The target is a fibronectin type-III domain of the human collagen alpha-1(VII) chain.

Target sequence: PVRTVHVTQASSSSVTITWTRVPGATGYRVSWHSAHGPEKSQLVSGEATVAELDGLEPDTEYTVHVRAHVAGVDGPPASVVVRTAPEP

Starting nanobody sequence: QVQLQESGGGLVQAGGSLRLSCVASGRSISDDNMVWFRQAPGKERKFVAAIYEGYPNYAESVKGRFTISRDNAKNTVHLQMNSLKPEDTAVYYCHSLDEESGNQYWGKGTQVTVSS

Co-folded model of the target and the binder:
Amino acid sequence: PVRTVHVTQASSSSVTITWTRVPGATGYRVSWHSAHGPEKSQLVSGEATVAELDGLEPDTEYTVHVRAHVAGVDGPPASVVVRTAPEP
Amino acid sequence: QVQLQESGGGLVQAGGSLRLSCVASGRSISDDNMVWFRQAPGKERKFVAAIYEGYPNYAESVKGRFTISRDNAKNTVHLQMNSLKPEDTAVYYCHSLDEESGNQYWGKGTQVTVSS
């Protein structure tokens, strides 16, 4: 499973996160949600260790989950909480 | 102290190539997730390419044109940029993440300007 997730940067509308590669992963599911919105997700390749999440609301707290896809199933998530910057 | 220093930027014609280097001092980056970001004038900093161990990944806009690589013996990460376009014009930043501490380090950036 993914061991750690870190926030590399956060703007008013986007967040960039990084994680530790999982050997044998064929992909990763990156998902995020705020308290008020539905969960969104994207799939990235098993070689990826960075994802950029766009279209976020400003000054809003998000929980981001990263799950490695191994042997046809998603594993347990590693998570981070991040707050987007206020509007300029 | 840990420092990252980028080099290799400059002015180049569209279609040309540049090779950026990021040399680390103060710690080994062999186990780090090494990332290149770029920031175009008036825009937010955006992901370009990353390498962890021997596994690269790229932003869609640069796939097939840019290649990230690591030389652990020289504590250096490179970004080979081919088929450059004016929209690649930006300050390029090197970033490393220390897996054990969670500390993150940024270089000061190197300017790349692609003229049409």
């Amino acid at each position: 499973p993914v061991r750690t997730v870190h926030v590399t940067q956060a703007s008013s509308s986007s967040v960039t996160i990084t994680w530790t590669r999982v050997p044998g992963a064929t992909g990763y599911r990156v998902s995020w949600h705020s308290a008020h919105g539905p969960e969104k997700s994207q799939l990235v390749s098993g070689e990826a260790t960075v994802a950029e999440l766009d279209g976020l609301e400003p000054d809003t707290e998000y929980t981001v989950h990263v799950r490695a896809h191994v042997a046809g199933v998603d594993g347990p998530p590693a998570s981070v909480v991040v707050r987007t910057a206020p509007e300029p | 102290q840990v420092q990252l220093q980028e080099s290799g930027g400059g002015l180049v014609q569209a279609g040309g190539s540049l090779r950026l280097s990021c040399v680390a001092s103060g710690r080994s980056i062999s186990d780090d997730n090494m990332v290149w970001f770029r920031q175009a004038p008036g825009k937010e900093r955006k992901f370009v390419a990353a390498i962890y161990e021997g596994y690269p990944n790229y932003a869609e806009s640069v796939k097939g044109r840019f290649t990230i690589s690591r030389d652990n013996a020289k504590n250096t990460v490179h970004l080979q940029m081919n088929s450059l376009k004016p929209e690649d014009t930006a300050v390029y930043y090197c970033h490393s993440l220390d897996e054990e501490s969670g500390n993150q380090y940024w270089g000061k950036g190197t300017q790349v300007t692609v003229s049409s």

Every structure and every effect on binding described here comes from computation, not from experiment.

## Round 1: N57Q

Predicted affinity rises with N57Q in the binder's CDR2 (numbering is sequential along each chain). Asparagine already rests against target A48 and hydrogen bonds to the backbone of target T49. Glutamine keeps both contacts, and also packs against target V50 and bonds to its backbone. The extra methylene probably gives the amide the reach to engage more of this stretch. Q57 becomes part of the parent sequence, the best design so far, on which the next round builds.

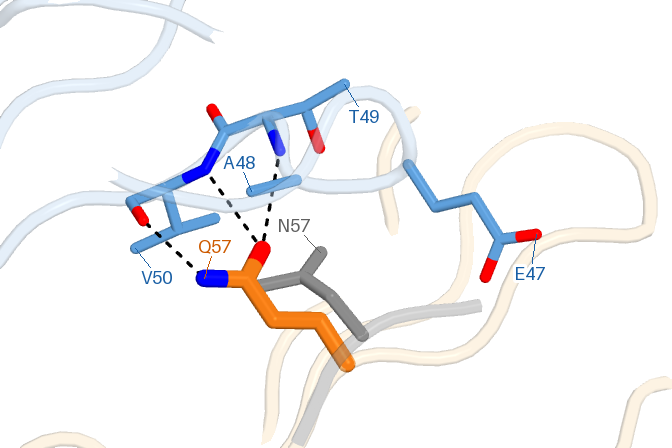
N57Q, with the old side chain in gray, the new one in orange, and target E47, A48, T49 and V50 in blue. These views use one predicted model apiece and draw its polar contacts as dashes; the text goes by what most predictions agree on, which may be fewer bonds.

## Round 2: A50V

A50V, also in CDR2, is predicted to impair binding. The binder's alanine only grazes target V50, whereas valine packs against it. Added hydrophobic contact usually looks attractive, so the contacts alone don't explain the loss. The parent sequence keeps A50.

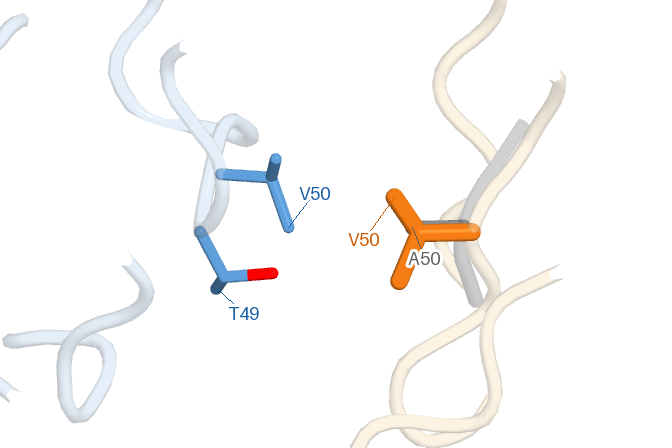
Binder substitution A50V beside target T49 and V50.

## Round 3: G54E, Q57T, S101T

With G54E and Q57T in CDR2 and S101T in CDR3, predicted binding is weaker. Binder positions 54 and 101 have no stable contact with the target before or after. T57 still touches target V50, but loses target A48 and the backbone hydrogen bonds, making it the likeliest cause. The binder's framework also loosens, as R45 loses its bond to target Q9 and W106 leaves target T8. None of the substitutions is kept.

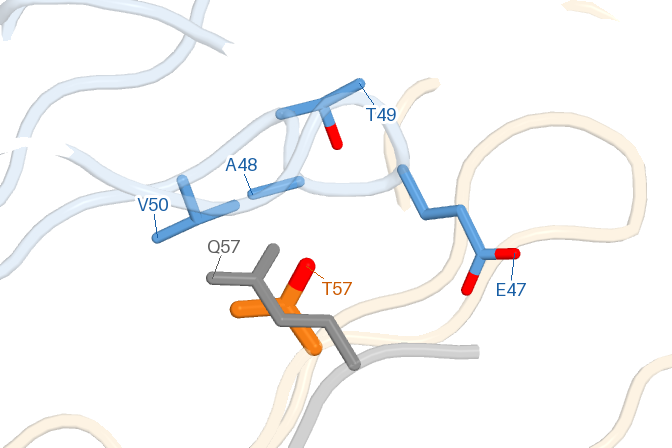
Q57T with target E47, A48, T49 and V50.

## Round 4: N33D, V35P, Y55N

Combining N33D and V35P in CDR1 with Y55N in CDR2 makes predicted affinity fall sharply. In the parent sequence, N33 hydrogen bonds to target T49, V35 brushes target V50, and Y55 lies against target R21 and E47. The variant cannot be placed reliably on the target, so there are no new contacts to compare. Proline may disturb the binder's backbone, but that is a guess. The set is dropped.

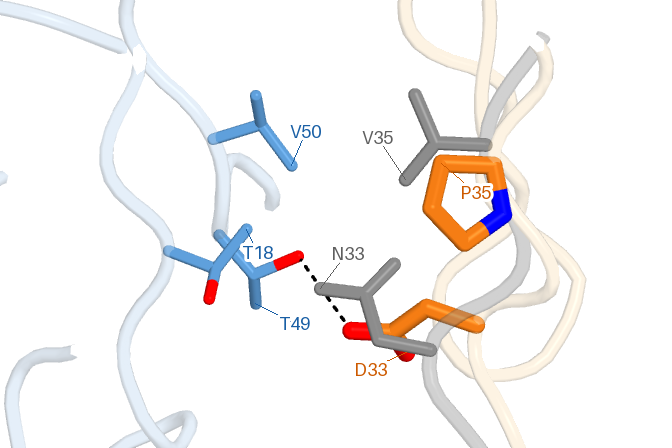
N33D and V35P with target T18, T49 and V50.

## Round 5: Q57S

On its own, Q57S gives weaker predicted binding. Serine stays against target A48 but gives up the packing on target V50 and the bonds to the T49 and V50 backbone, presumably because it is too short. Binder A50 settles against target V50 without making up the difference, and Q57 stays.

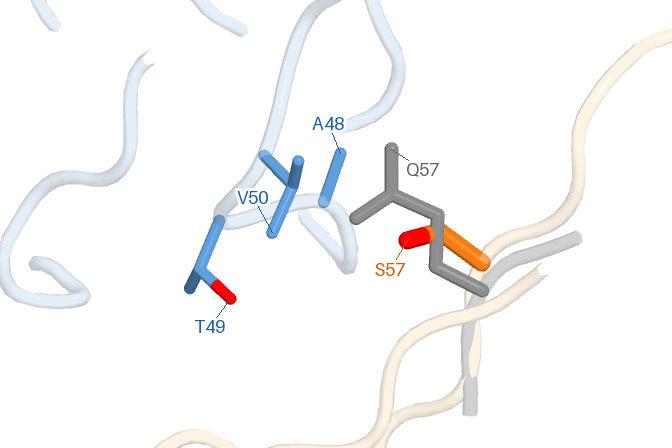
Q57S next to target A48, T49 and V50.

## Round 6: N33Q, Q57S, Q104D

N33Q in CDR1, Q57S in CDR2 and Q104D in CDR3 are together predicted to impair binding severely. Q33 actually gains contacts, with target T18 and the T49 backbone. However, S57 again holds only target A48, and D104 loses the hydrogen bond that glutamine makes to the backbone of target V7. The drop exceeds that of Q57S alone, which may reflect the lost V7 bond, though N33Q could contribute. The parent sequence is unchanged.

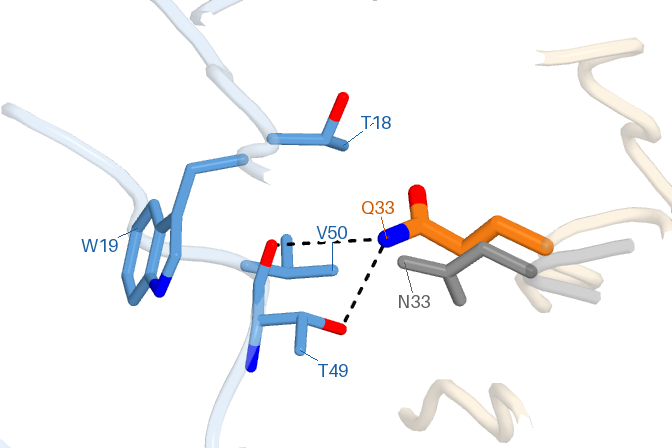
N33Q among target T18, W19, T49 and V50.

## Round 7: Y58S, L97N

Pairing Y58S in CDR2 with L97N in CDR3 makes predicted binding stronger. Neither residue at position 58 engages the target steadily. At 97, leucine's packing against target H6 gives way to a hydrogen bond from asparagine to target T18, and binder E99 gains bonds to target H6 and T18. A small polar residue plausibly suits this histidine and threonine surface better than leucine does, although the effect of Y58S is not separated out. Both substitutions are carried forward.

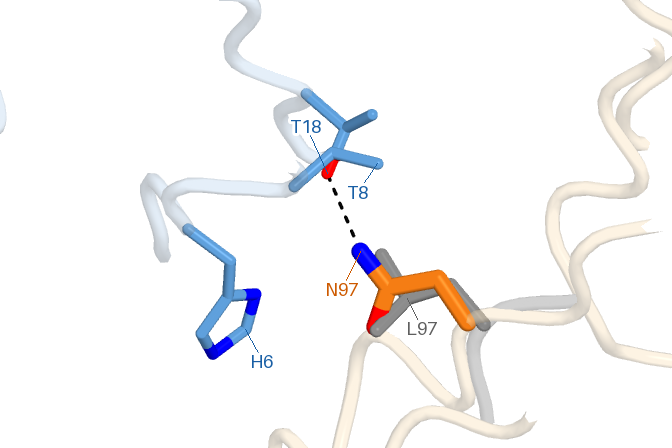
L97N facing target H6, T8 and T18.

## Round 8: Q57V

Q57V sends predicted affinity steeply down. Valine has no side-chain group that can bond to the backbone of target T49 and V50, and it makes only glancing contact with target A48. Farther away, binder F37 loses target T8 and binder E44 loses its bond to target S13. A short hydrophobic branch seems a poor stand-in for the long amide, so Q57 remains.

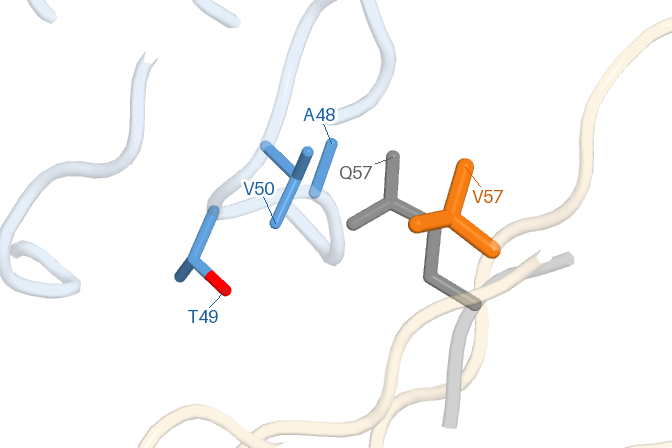
Q57V alongside target A48, T49 and V50.

## Round 9: Y52L, E99N

Y52L in CDR2 plus E99N in CDR3 is predicted to impair binding. Leucine keeps tyrosine's contact with target T49 but not with T20. E99 bonds to target H6 and T18, bonds through its backbone to target T4, and packs against target T18 and W19, whereas N99 merely skims target T4 and T20. Either loss could matter, and neither substitution is kept.

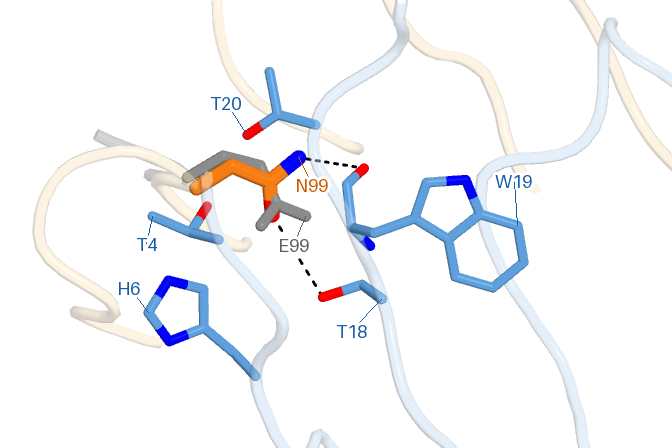
E99N with target T4, H6, T18, W19 and T20.

## Round 10: Y52G, N97L

When Y52G accompanies the reversion N97L, predicted binding is much weaker. Glycine removes the binder's ring from target T20 and T49, and binder N33 loses its bond to T49. L97 returns to target H6, while the bonds from positions 97 and 99 to target T18, and from 99 to target H6, disappear. This mirrors round 7 and suggests that N97 helps E99 sit well. The pair is discarded.

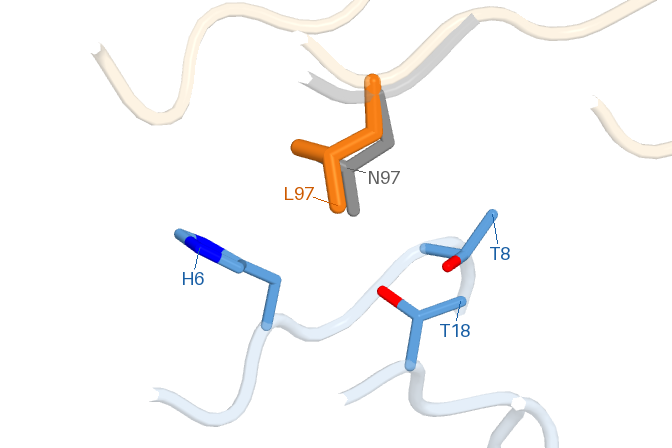
N97L near target H6, T8 and T18.

## Round 11: Y55T, E99G

With Y55T in CDR2 and E99G in CDR3, predicted affinity falls. T55 preserves the packing against target R21 and E47 and adds a hydrogen bond to R21. G99 bonds to target T4 and H6 through its backbone, but has no side chain to reach target T18 and W19. The missing glutamate is the more obvious suspect, and the parent sequence stands.

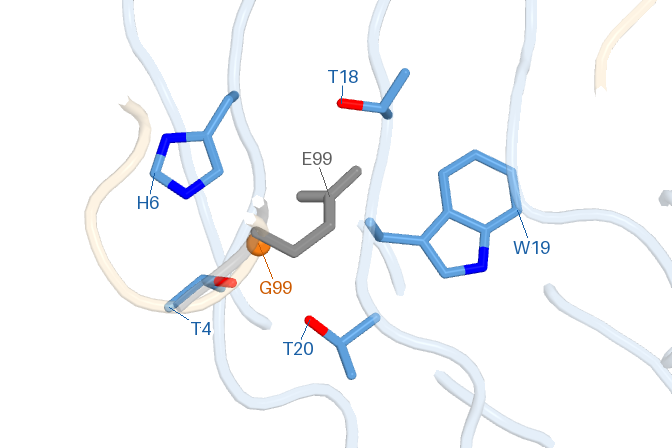
E99G beside target T4, H6, T18, W19 and T20.

## Round 12: Y52D

The single substitution Y52D weakens predicted binding. Aspartate touches target T49 but no longer T20. Elsewhere, binder E99 loses its bonds to target H6 and T18, and binder E44 its bond to the target S12 backbone. The large ring may help set how the whole binder sits on the domain. Y52 is retained.

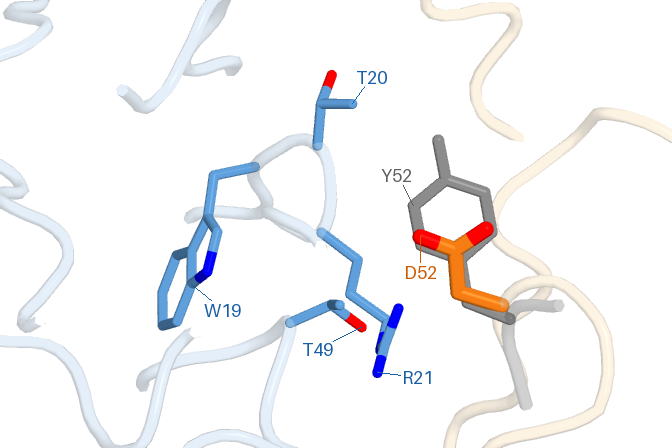
Y52D with target W19, T20, R21 and T49.

## Round 13: N33H, Y52H, G102D

N33H, Y52H and G102D, one in each CDR, are jointly predicted to impair binding. H33 adds packing against target T18 and T49 and a bond to the target W19 backbone, and D102 bonds to target H6. Against that, H52 hardly reaches target T49, binder E99 loses its bonds to target H6 and T18, and binder R45 loses its bond to target Q9. The losses appear to outweigh the gains, and nothing is carried forward.

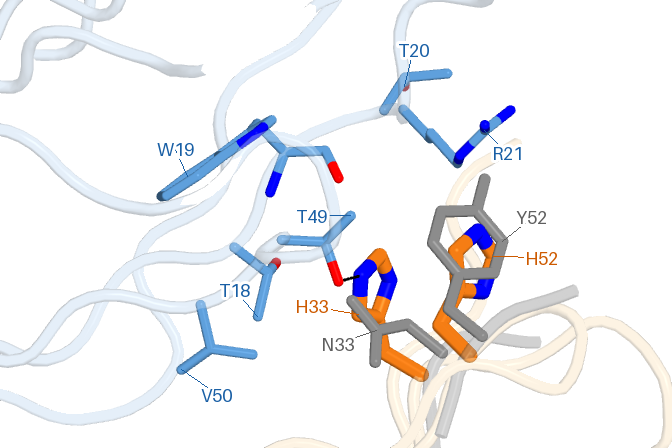
N33H and Y52H with target T18, W19, T20, R21, T49 and V50.

## Round 14: E53Y, Y55Q, E99S

After E53Y and Y55Q in CDR2 and E99S in CDR3, predicted binding is weaker. Position 53 loses its faint contact with target R21, and Q55 only brushes target E47 where tyrosine lies against both R21 and E47. S99 holds none of glutamate's contacts. Since every changed position retreats from the target, the blame can't be assigned to one. The set is dropped.

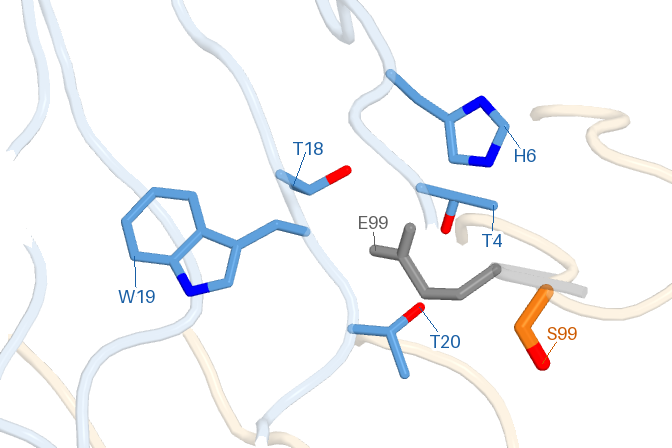
E99S shown with target T4, H6, T18, W19 and T20.

## Round 15: I29V, N33H, Y55I

I29V and N33H in CDR1, together with Y55I in CDR2, are predicted to improve binding. Position 29 has no lasting target contact either way. H33 keeps asparagine's hydrogen bond to target T49, adds one to its backbone, and lays its ring against target T18 and T49. I55 holds target R21 but lets go of E47. Binder E99 gains a bond to target T4, while some framework contacts, including the bond from R45 to target Q9, are lost.

Histidine's ability to both pack and hydrogen bond is an appealing explanation. Still, it is never tested alone, and it does not rescue round 13, where Y52 is also replaced. All three substitutions enter the parent sequence.

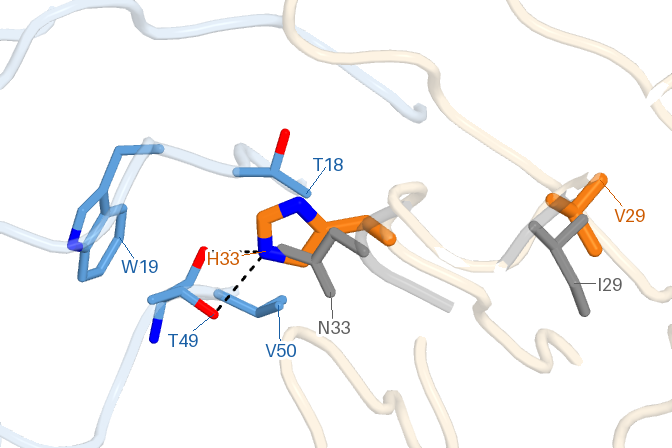
N33H and I29V with target T18, W19, T49 and V50.

## Round 16: Y52L

Y52L, this time alone, makes predicted affinity fall sharply. Leucine and tyrosine both pack against target T49, so the direct contact doesn't explain it. Other contacts shift in both directions, with binder H33 notably losing its bond to the target T49 backbone. Tyrosine may support its neighbors in a way leucine cannot, and it stays.

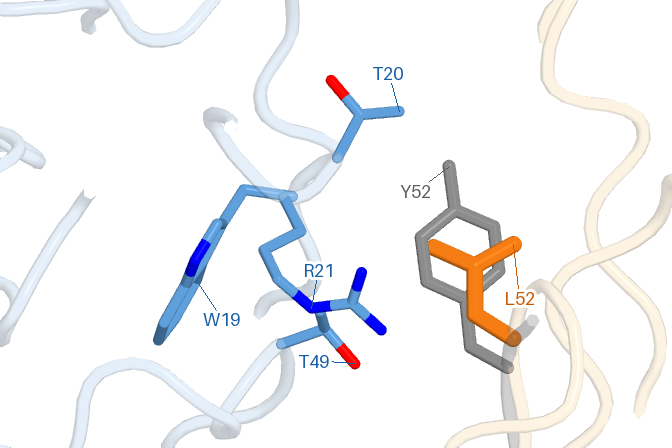
Y52L beside target W19, T20, R21 and T49.

## Round 17: I55Y, Q57T, S101T

The combination of I55Y, Q57T and S101T leaves predicted binding far weaker. Y55 regains target E47, and position 101 still makes no steady contact. T57 loses the backbone hydrogen bonds and only skims target A48, T49 and V50, in line with the other short replacements for Q57. A salt bridge from binder E100 to target R3 also goes. The parent sequence is unchanged.

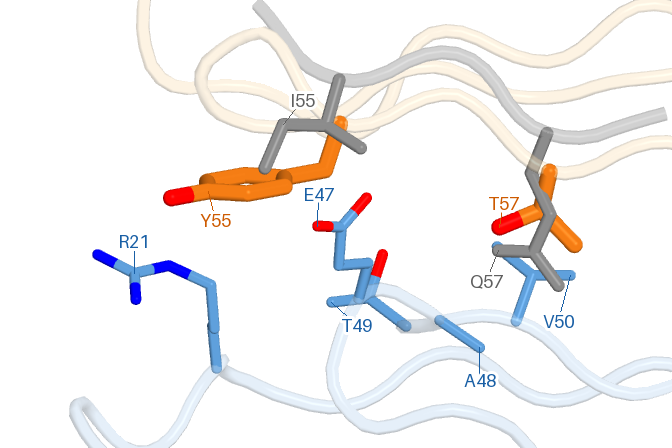
Q57T and I55Y with target R21, E47, A48, T49 and V50.

## Round 18: E100D

With E100D in CDR3, predicted affinity is essentially unchanged. Aspartate forms the same salt bridge to target R3 as glutamate, which suggests that side-chain length matters little here as long as the charge is present. The parent sequence keeps E100.

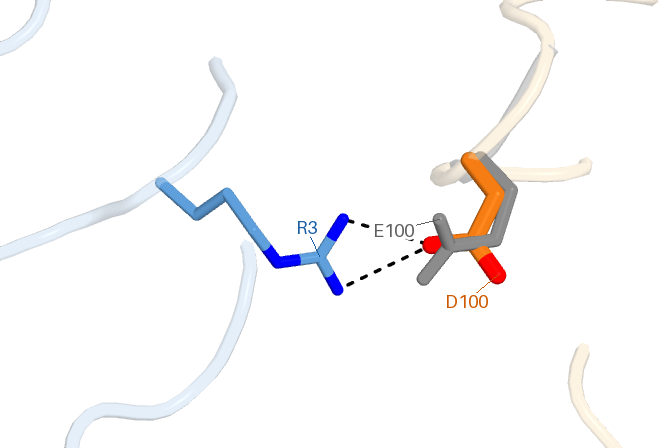
E100D next to target R3.

## Round 19: H33N, I55Y, Q57N

Restoring three starting residues through H33N, I55Y and Q57N is predicted to impair binding greatly. N33 still bonds to target T49 but lacks the ring's packing against target T18 and T49. N57 bonds to the target V50 backbone, yet loses the packing on V50 and the bond to T49. The salt bridge from binder E100 to target R3 breaks too. Y55 recovers target E47 and some framework contacts return, evidently not enough to compensate. The reversions are rejected.

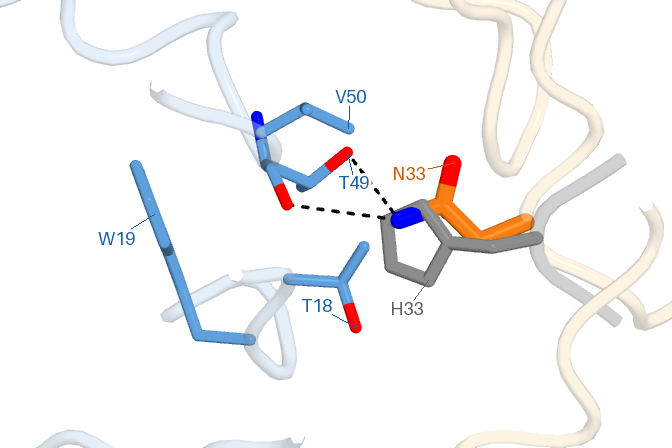
H33N with target T18, W19, T49 and V50.

## The resulting design

The best design is the one from round 15, carrying I29V, N33H, Y55I, N57Q, Y58S and L97N. Its predicted binding is much stronger than that of the starting nanobody, and its interface is modelled with confidence.

Final sequence: QVQLQESGGGLVQAGGSLRLSCVASGRSVSDDHMVWFRQAPGKERKFVAAIYEGIPQSAESVKGRFTISRDNAKNTVHLQMNSLKPEDTAVYYCHSNDEESGNQYWGKGTQVTVSS

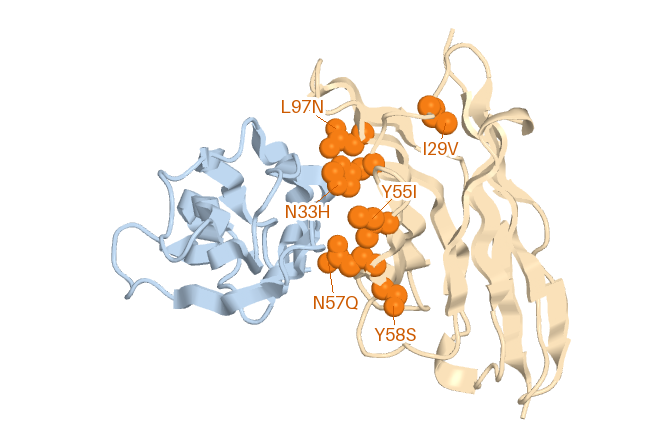
The whole final complex, with the target in pale blue, the binder in pale orange, and side chains that differ from the start as orange spheres.

## What this target wants

The site is largely polar, with threonine-rich strands and accessible backbone, and the predictions favor side chains that can pack and hydrogen bond at once. The clearest case is glutamine at binder position 57, which reaches the backbone of both target T49 and V50. Nearby, they favor tyrosine at binder position 52 against target T49, and alanine over valine at binder position 50.

The evidence is less direct for positions changed only in combination. There the predictions favor histidine at 33 against target T18 and T49, a small amide at 97, and glutamate at 99 bonding to target T4, H6 and T18. They are also consistent with keeping binder Q104 on the target V7 backbone and binder I55 against target R21.

Charge pairs complete the modelled interface. Either acidic residue at binder position 100 serves target R3, binder E53 meets target R21, and framework K46 meets target E52 and D54. Binder F37, E44, R45, F47 and H95 also make contact, though like K46 they are never varied.

The predictions argue most strongly against shortening Q57 or replacing Y52, and every combination that removes E99 also fares worse. A new contact is not enough to justify a substitution, since several variants gain one and still lose predicted affinity.